# A nanobody against a helical face of catalase

A tyrosine, with a methionine and several lysines nearby, marked one end of the site on this target, catalase (the sequence may cover only one domain). From there, a helical surface rich in leucine ran toward the C-terminal tail. The binder was a nanobody. Nothing was measured experimentally: all structures and binding effects are computational predictions.

Target sequence: MKKYIKHFITITKHKYYVMKFCFKCGLYMRGIKHDLSKYGITEFFSSAKYFQGTSSPIDAEKSEKGYSIAWQHHKGHNPHHWEYWIDNIGTYKNTPCKIPYQYVVEMICDWLSAGIVYSKQKPNYNKSYIEPLEYYNKHKNERIFHKETQELIELYLNMIAKNGINYFCRNWNKLIKTYEYVNGRLQG

Starting nanobody: QVQLQQSGGGLVQAGGSLRLSCAASGRTSSIFAMGWFRQAPGKEREFVGGISWGGSRTTYADSVRGRFTISRDDAKATVYLQMNSLKPEDTAVYYCATELLDFGPDDFTLEEIWGQGTQVTVSS

Co-folded model of the target and the binder:
Amino acid sequence: MKKYIKHFITITKHKYYVMKFCFKCGLYMRGIKHDLSKYGITEFFSSAKYFQGTSSPIDAEKSEKGYSIAWQHHKGHNPHHWEYWIDNIGTYKNTPCKIPYQYVVEMICDWLSAGIVYSKQKPNYNKSYIEPLEYYNKHKNERIFHKETQELIELYLNMIAKNGINYFCRNWNKLIKTYEYVNGRLQG
Amino acid sequence: QVQLQQSGGGLVQAGGSLRLSCAASGRTSSIFAMGWFRQAPGKEREFVGGISWGGSRTTYADSVRGRFTISRDDAKATVYLQMNSLKPEDTAVYYCATELLDFGPDDFTLEEIWGQGTQVTVSS
């Protein structure tokens, strides 16, 4: 019973920070819709059973069972996860699709929120914040991105590392327009 | 800051091949794209070809399409221009250039950075 309440509080706190950052980015519906599947029957009860407080209950379930149905359901309903965008049929095994820009931005917001919630430390949003870039670089070989998606993610993380979260929230859309302008000239 | 160091070039007979290199150093993570340009004596500088920094997109001027190939070495932060079937008309000083983000306090702008140039001479 206490694990179910603690899990509810944890996922709600995470959702709060993602909504905050998405709203700062002008992505209101992405913020509202973020992780709603975690409150459903398939994901909530399994993840509450494996609640740890300091790490993902999905990781704990995988450590015990070797797999997680909650994870399979979550990645299939949440396009802000890179695993959602992987083709695995036939000759296209492990082929990444280009991720639509709003989901890339939501993915960044998700990572920022996870860092705050699990570290229990909130950065100054107007100052250099290098931790997300360092974490990404440490783990990037475990992820599969389309090259253009990866370029954009790295530009965003460098923007945050240089000038902070609020800077990213102000400039993410201009960055996409600039990226398309430069790359459009290369293909034109 | 980003700096571009060019290498390669020289004198070659018509029909021959050369490979030019453009190595980027500094904060290369803010680079969007790399371009190759050339300037022949008495002529204006012209675009030769370009590549996105991640290597996903390339384009070429019509005068070099099918003869020149741009490639990238991720580990060395280096872009190459492979020039095959060279013609005397390809004689020029070749420059690499990049477009990168210049982060200001409130927003960013694009900055253009050029390499020092390298001479390519194609004899008849």

Numbering is sequential along each chain and follows no antibody scheme. Every residue named below with a number of 147 or higher belongs to the target, and the rest to the binder. Each trial modified the baseline, the best design up to that point, and was compared with it.

## CDR3 and the surface around Tyr167

In trial 1, due to F103W and F108L, the predicted interaction was severely undermined. Both phenylalanines belonged to CDR3. Phe103 had rested against the target's Met159, Lys162 and Tyr167, while Phe108 had lain among Met159, Asn171, Lys174, Leu175 and Thr178. The variant could not be placed reliably, so neither substitution could be judged separately, and both were dropped.

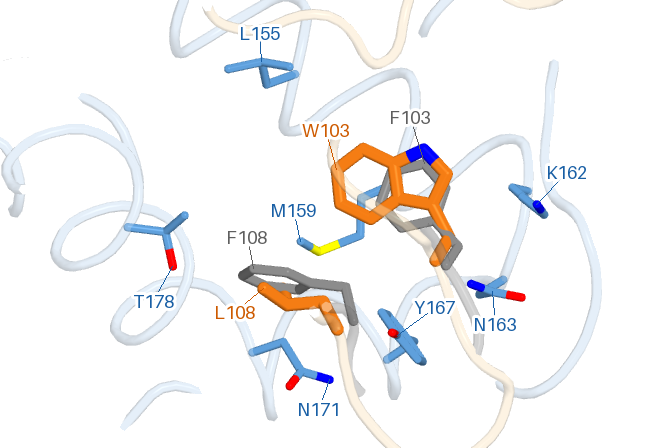
F103W and F108L near target Met159, Tyr167 and Thr178, with old side chains gray, new ones orange and target residues blue. Here and below, any dashes link polar atoms that lie close in one sampled model; only those that persist from model to model count as bonds in the text.

In trial 2, our model estimated that L101N and P105T, also in CDR3, greatly diminished binding. Leu101 had made a nonpolar contact with the target's Leu175, and Pro105 had only grazed Tyr167 and Arg170. No dependable pose emerged, and the baseline stood. An amide may suit that leucine poorly, and removing proline may have loosened the loop.

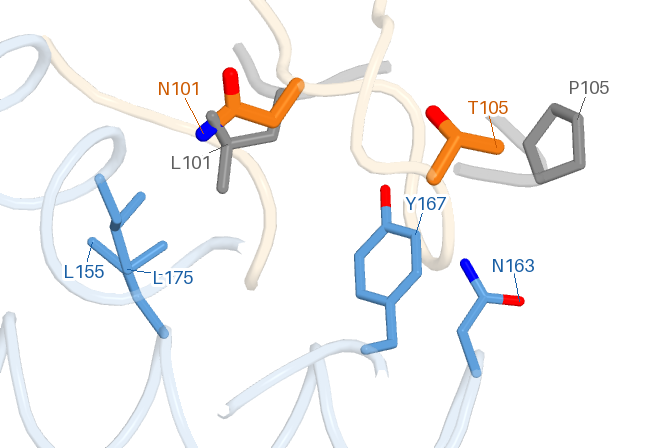
L101N and P105T, overlaid on the earlier pose, near target Tyr167 and Leu175.

Following D107V in trial 3, predicted binding to the target was reduced. Asp107 in CDR3 had formed a salt bridge with Lys174 and a backbone hydrogen bond to Tyr167, whereas valine merely brushed Tyr167. Backbone bonds from Gly104 to Asn163 and from Phe108 to Tyr167 also disappeared. The aspartate probably both matched the lysine's charge and helped position the loop, and it was retained.

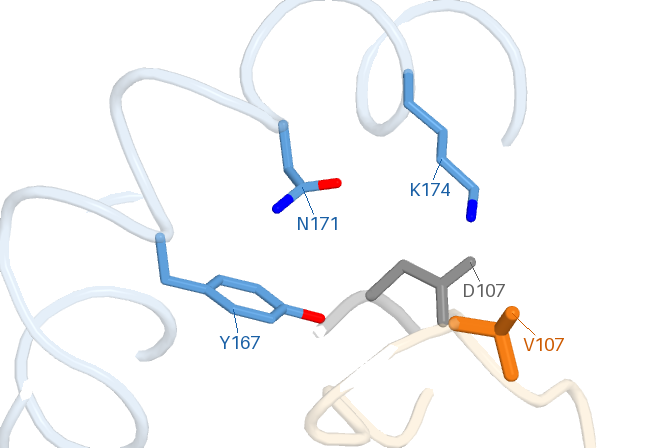
D107V beside target Tyr167, Asn171 and Lys174.

Following G50I and P105I in trial 4, the modelled complex showed heavily impaired binding. Gly50 in CDR2 had scarcely reached the target's Leu186, and Pro105 was similarly peripheral. With no trustworthy pose, the contacts offered no explanation, though a branched side chain at either position could have disturbed the nanobody's own shape. Neither was kept.

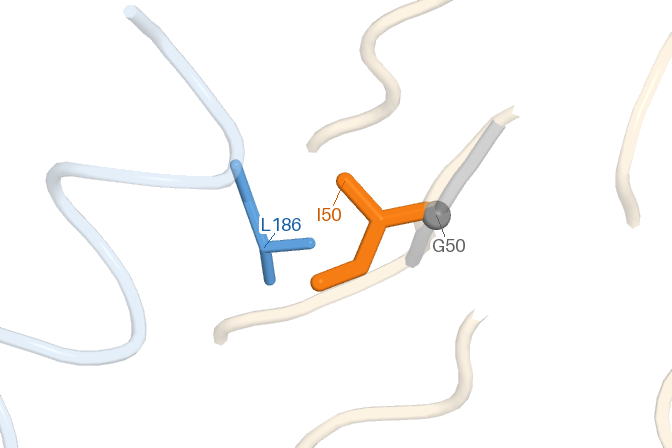
G50I, overlaid on the earlier pose, near target Leu186.

## The Val182 patch, CDR2 and the flanks of CDR3

Introduced into the binder in trial 5, E99N gave an improved predicted affinity and became the baseline. Glu99 in CDR3 had formed a salt bridge with Arg185; asparagine instead lay against Val182. Trp53 took over contacts with Leu155 and Tyr179 from Phe32, and Ile31 met Asn158. A neutral residue may have suited this largely nonpolar patch better, since stripping water from a carboxylate can cost more than a salt bridge repays.

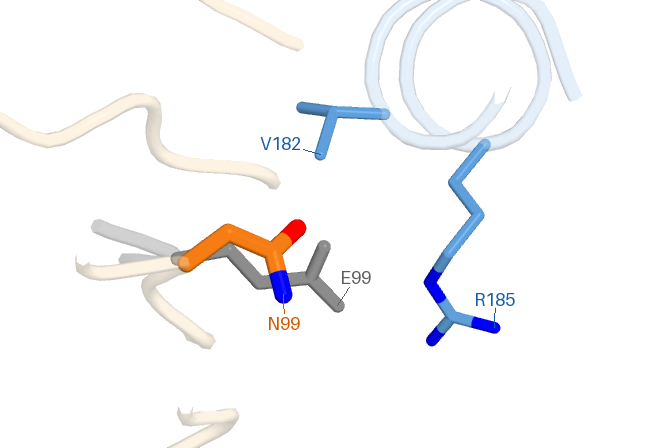
E99N beside target Val182 and Arg185.

In trial 6, due to D106G, the computed interaction was weakened, and the substitution was discarded. The backbone hydrogen bond from this CDR3 position moved from the target's Asn171 to Arg170. Farther away, Arg57 lost its contact with Lys147 and its salt bridge with Glu151. Glycine's flexibility may have let the loop, and the binder with it, shift.

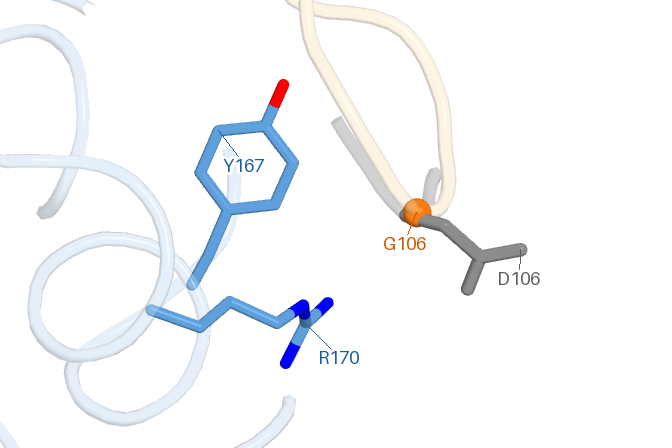
D106G near target Tyr167 and Arg170.

In trial 7, our model estimated that W53H diminished binding. Trp53 in CDR2 had covered the target's Leu155, Tyr179 and Val182, but histidine reached only Leu155. Phe32 returned to that patch, while Ile31 left Asn158. The smaller, more polar ring was probably a poorer cover for a hydrophobic surface, and tryptophan stayed.

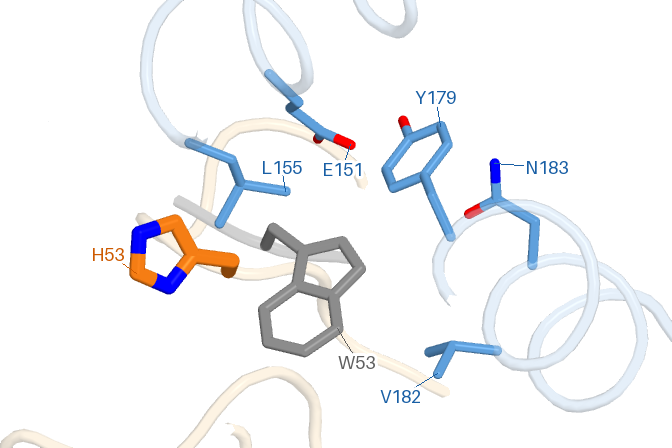
W53H near target Leu155, Tyr179 and Val182.

Following I51L and F108G in trial 8, predicted binding was sharply reduced, and the baseline remained. Ile51 in CDR2 had made only glancing contact with Leu186, whereas Phe108 had been deeply engaged between Met159 and Thr178. The variant had no reliable placement. Removing the ring was the likelier cause, although the pairing left that unproven.

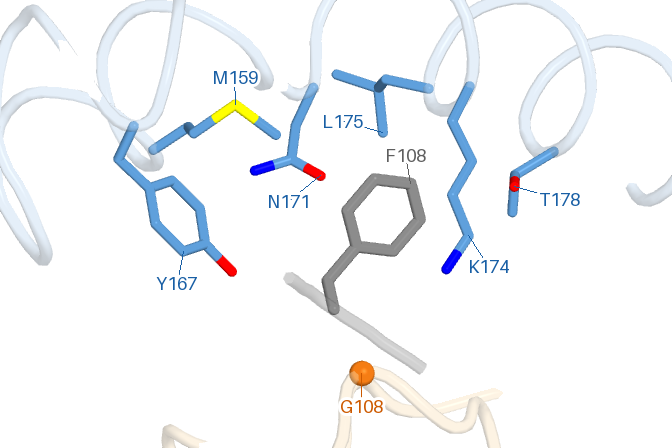
F108G, overlaid on the earlier pose, among target Met159, Lys174, Leu175 and Thr178.

Following S52R and N99F in trial 9, the complex showed improved computed binding, and both were carried forward. In CDR2, Ser52 had hydrogen-bonded to Glu151; arginine lay along that glutamate and bonded to Asn183. Phe99 extended the asparagine's Val182 contact to Arg185 and Leu186. Phe32 regained Leu155, Tyr179 and Val182 as Trp53 withdrew from the first two. Greater polar reach and broader nonpolar coverage were both plausible causes, and their shares could not be separated.

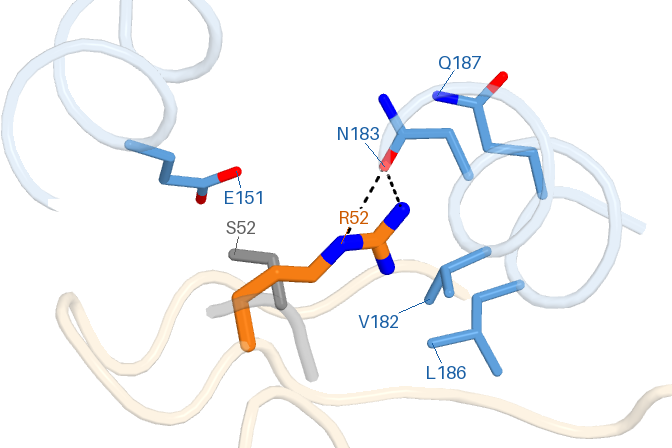
S52R near target Glu151, Asn183 and Leu186.

## CDR3 along the helices from Leu155 to Thr178

Introduced alone in trial 10, F103W left the predicted affinity essentially conserved and was not adopted. Tryptophan kept the target's Met159 and Tyr167, traded Asn158 for Lys162, and lost the backbone bond to Asn163. The position apparently had room for a larger ring without rewarding it. This pointed to F108L as the problem in trial 1, albeit on a different baseline.

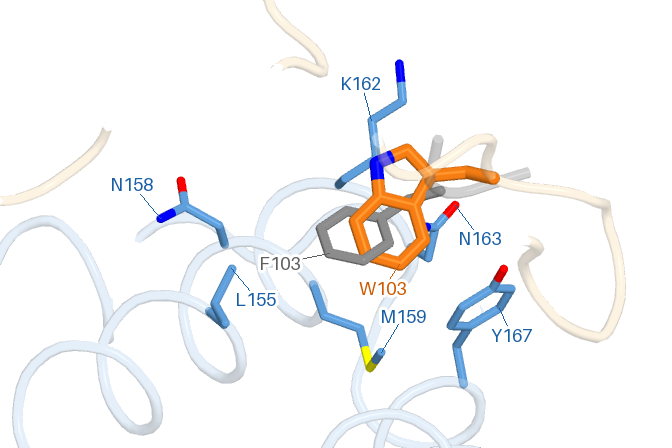
F103W near target Met159, Lys162 and Tyr167.

In trial 11, with D106V, the modelled interaction was largely undisturbed, so the baseline stood. Valine preserved the backbone bond to the target's Asn171 and added one to Arg170. Set beside the glycine result, this suggested that position 106 depended more on a restrained backbone than on a negative charge.

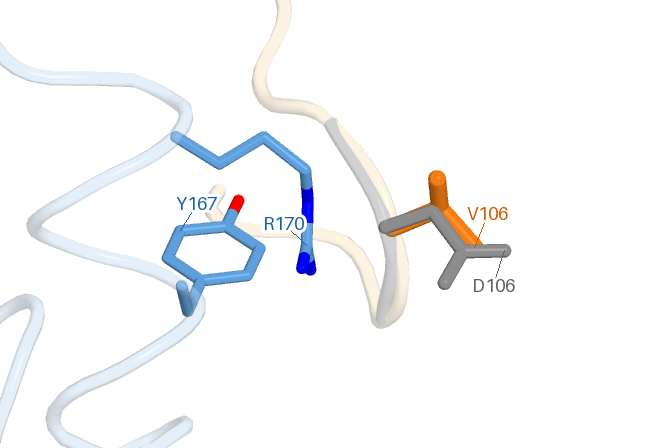
D106V near target Tyr167 and Arg170.

In trial 12, our model estimated that F99H and F108W greatly diminished binding, and both were rejected. His99 kept Val182 and Arg185 but no longer reached Leu186. Trp108 retained most of the phenylalanine's neighbours and hydrogen-bonded to Thr178, yet lost the backbone bonds to Tyr167 and Lys174. Leu101 also left Leu175, and Asp106 released Asn171. The bulkier ring may have displaced the loop, though weaker coverage at position 99 could have contributed.

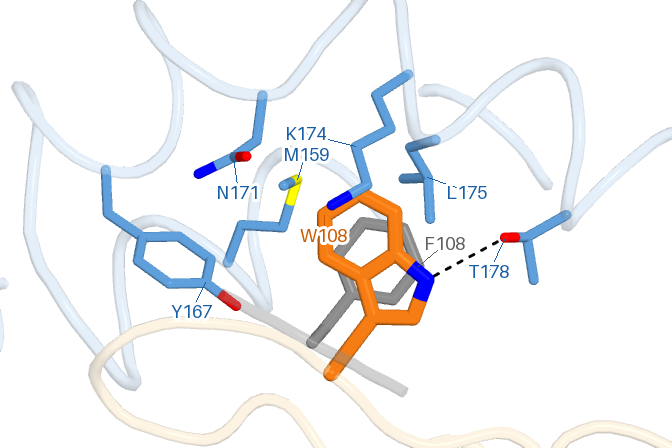
F108W among target Tyr167, Lys174, Leu175 and Thr178.

Following A33S and L101Y in trial 13, predicted binding was practically unaltered, and neither was retained. Ser33 in CDR1, like alanine, only skimmed Val182 and Leu186. Tyr101 kept the leucine's contacts with Leu155 and Leu175 and added hydrogen bonds to Thr178 and the backbone of Tyr179. Those bonds may simply have offset the cost of burying a hydroxyl.

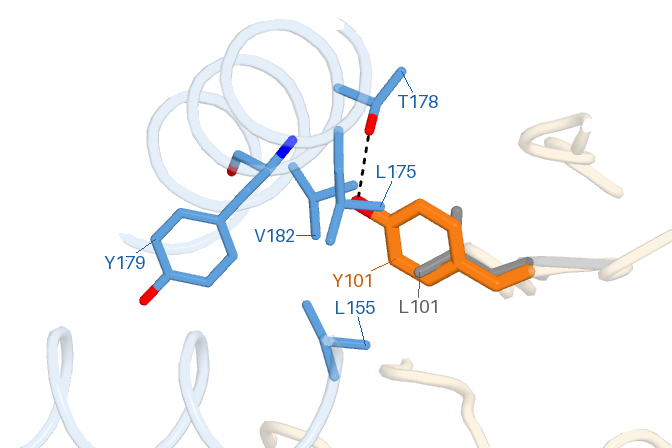
L101Y near target Leu155, Leu175, Thr178 and Tyr179.

Following P105G and D107Y in trial 14, the complex showed severely impaired predicted binding, and the pair was dropped. The model could not settle on a pose. The variant lacked both the rigid proline and the carboxylate that had paired with the target's Lys174. Losing the latter fitted trial 3, but a looser loop may have added to the damage.

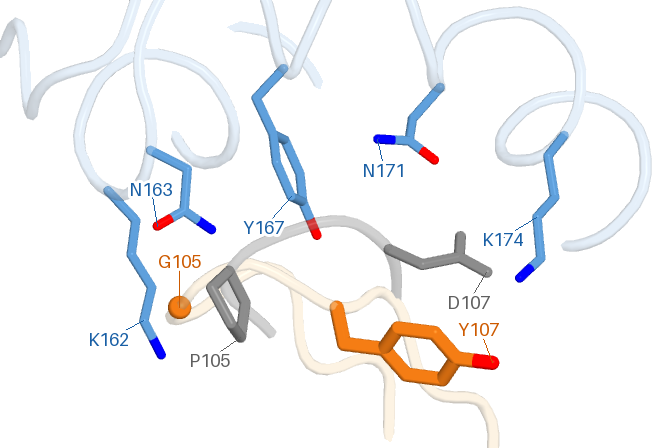
P105G and D107Y, overlaid on the earlier pose, near target Tyr167 and Lys174.

Introduced together in trial 15, D102Y and F103L gave a computed affinity that was roughly conserved, leaving the baseline in place. Position 102 made no lasting target contact as either residue. Leu103 kept Met159, gave up Asn158 and Tyr167, and moved its backbone bond from Asn163 to Lys162, while Asp106 gained a salt bridge with Arg170. An aromatic ring therefore seemed dispensable at position 103.

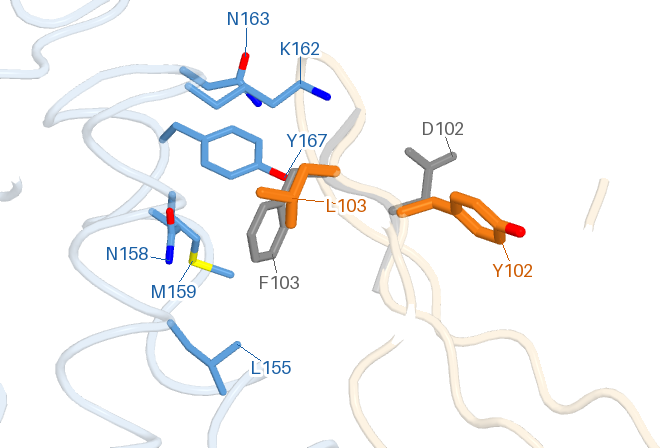
D102Y and F103L, with target Met159, Lys162 and Tyr167.

In trial 16, due to D106L and F108E, the predicted interaction was badly undermined, and neither was kept. Leu106 had no stable contact in place of the bond to Asn171. Glu108 retained only a backbone bond to Lys174, losing all of the ring's packing. Because valine had been tolerated at 106, the likelier cause was a charge facing the target's nonpolar Met159 and Leu175.

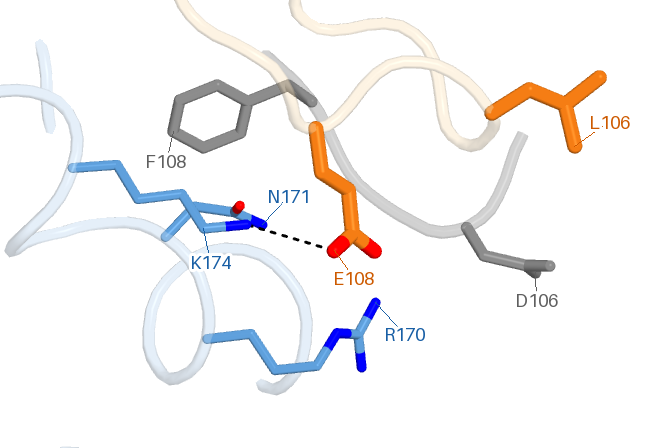
D106L and F108E, with the old binder overlaid on the new pose, near target Arg170, Asn171 and Lys174.

## CDR2 and the target's tail

In trial 17, our model estimated that T59D did not appreciably change binding, and threonine stayed. Thr59 in CDR2 had hydrogen-bonded to the backbone of Leu186, whereas aspartate only brushed Leu186, Gln187 and Gly188. A bond at this edge probably added little over one to water.

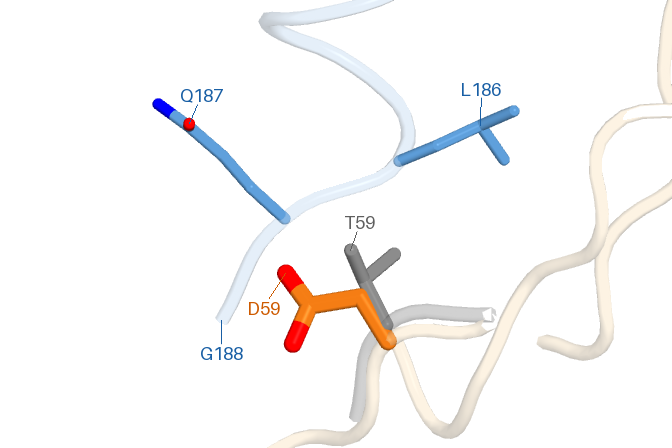
T59D beside target Leu186, Gln187 and Gly188.

## The design and its interface

The best design was that of trial 9, carrying S52R and E99F relative to the start, the latter by way of asparagine. It was predicted to bind far better than the starting nanobody, with a confidently modelled interface.

Final nanobody: QVQLQQSGGGLVQAGGSLRLSCAASGRTSSIFAMGWFRQAPGKEREFVGGIRWGGSRTTYADSVRGRFTISRDDAKATVYLQMNSLKPEDTAVYYCATFLLDFGPDDFTLEEIWGQGTQVTVSS

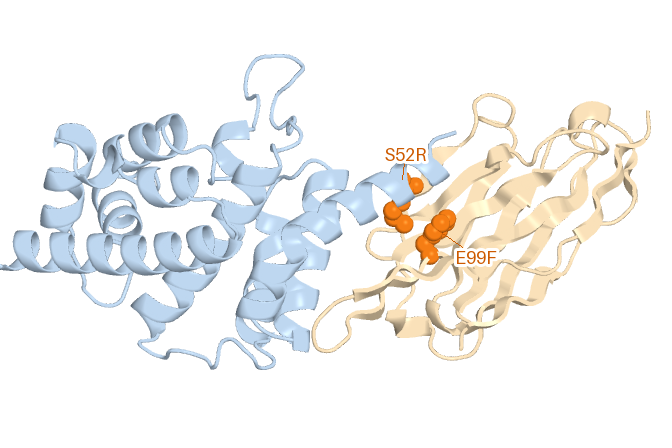
The whole final complex, with the target pale blue, the binder pale orange and side chains that differ from the start as orange spheres.

The predictions favored phenylalanine at binder position 108, against the target's Met159, Leu175 and Thr178, with aspartate at 107 facing Lys174 and the CDR3 backbone bonded to Asn163, Tyr167 and Asn171. Toward the tail, they favored an uncharged residue at 99 over Val182, with phenylalanine doing best in combination with Arg52 reaching Glu151 and Asn183. Phe32 covered Leu155, Tyr179 and Val182, and tryptophan was preferred to histidine at 53. Positions 101 and 103 accepted other large, mostly nonpolar side chains, while 33, 59 and 102 tolerated the changes tried.

The predictions argued against glycine at 106 and against giving up the carboxylate at 107. Every variant that replaced Phe108 or Pro105 fared far worse; although each carried a second substitution, the computed evidence favored leaving both residues in place.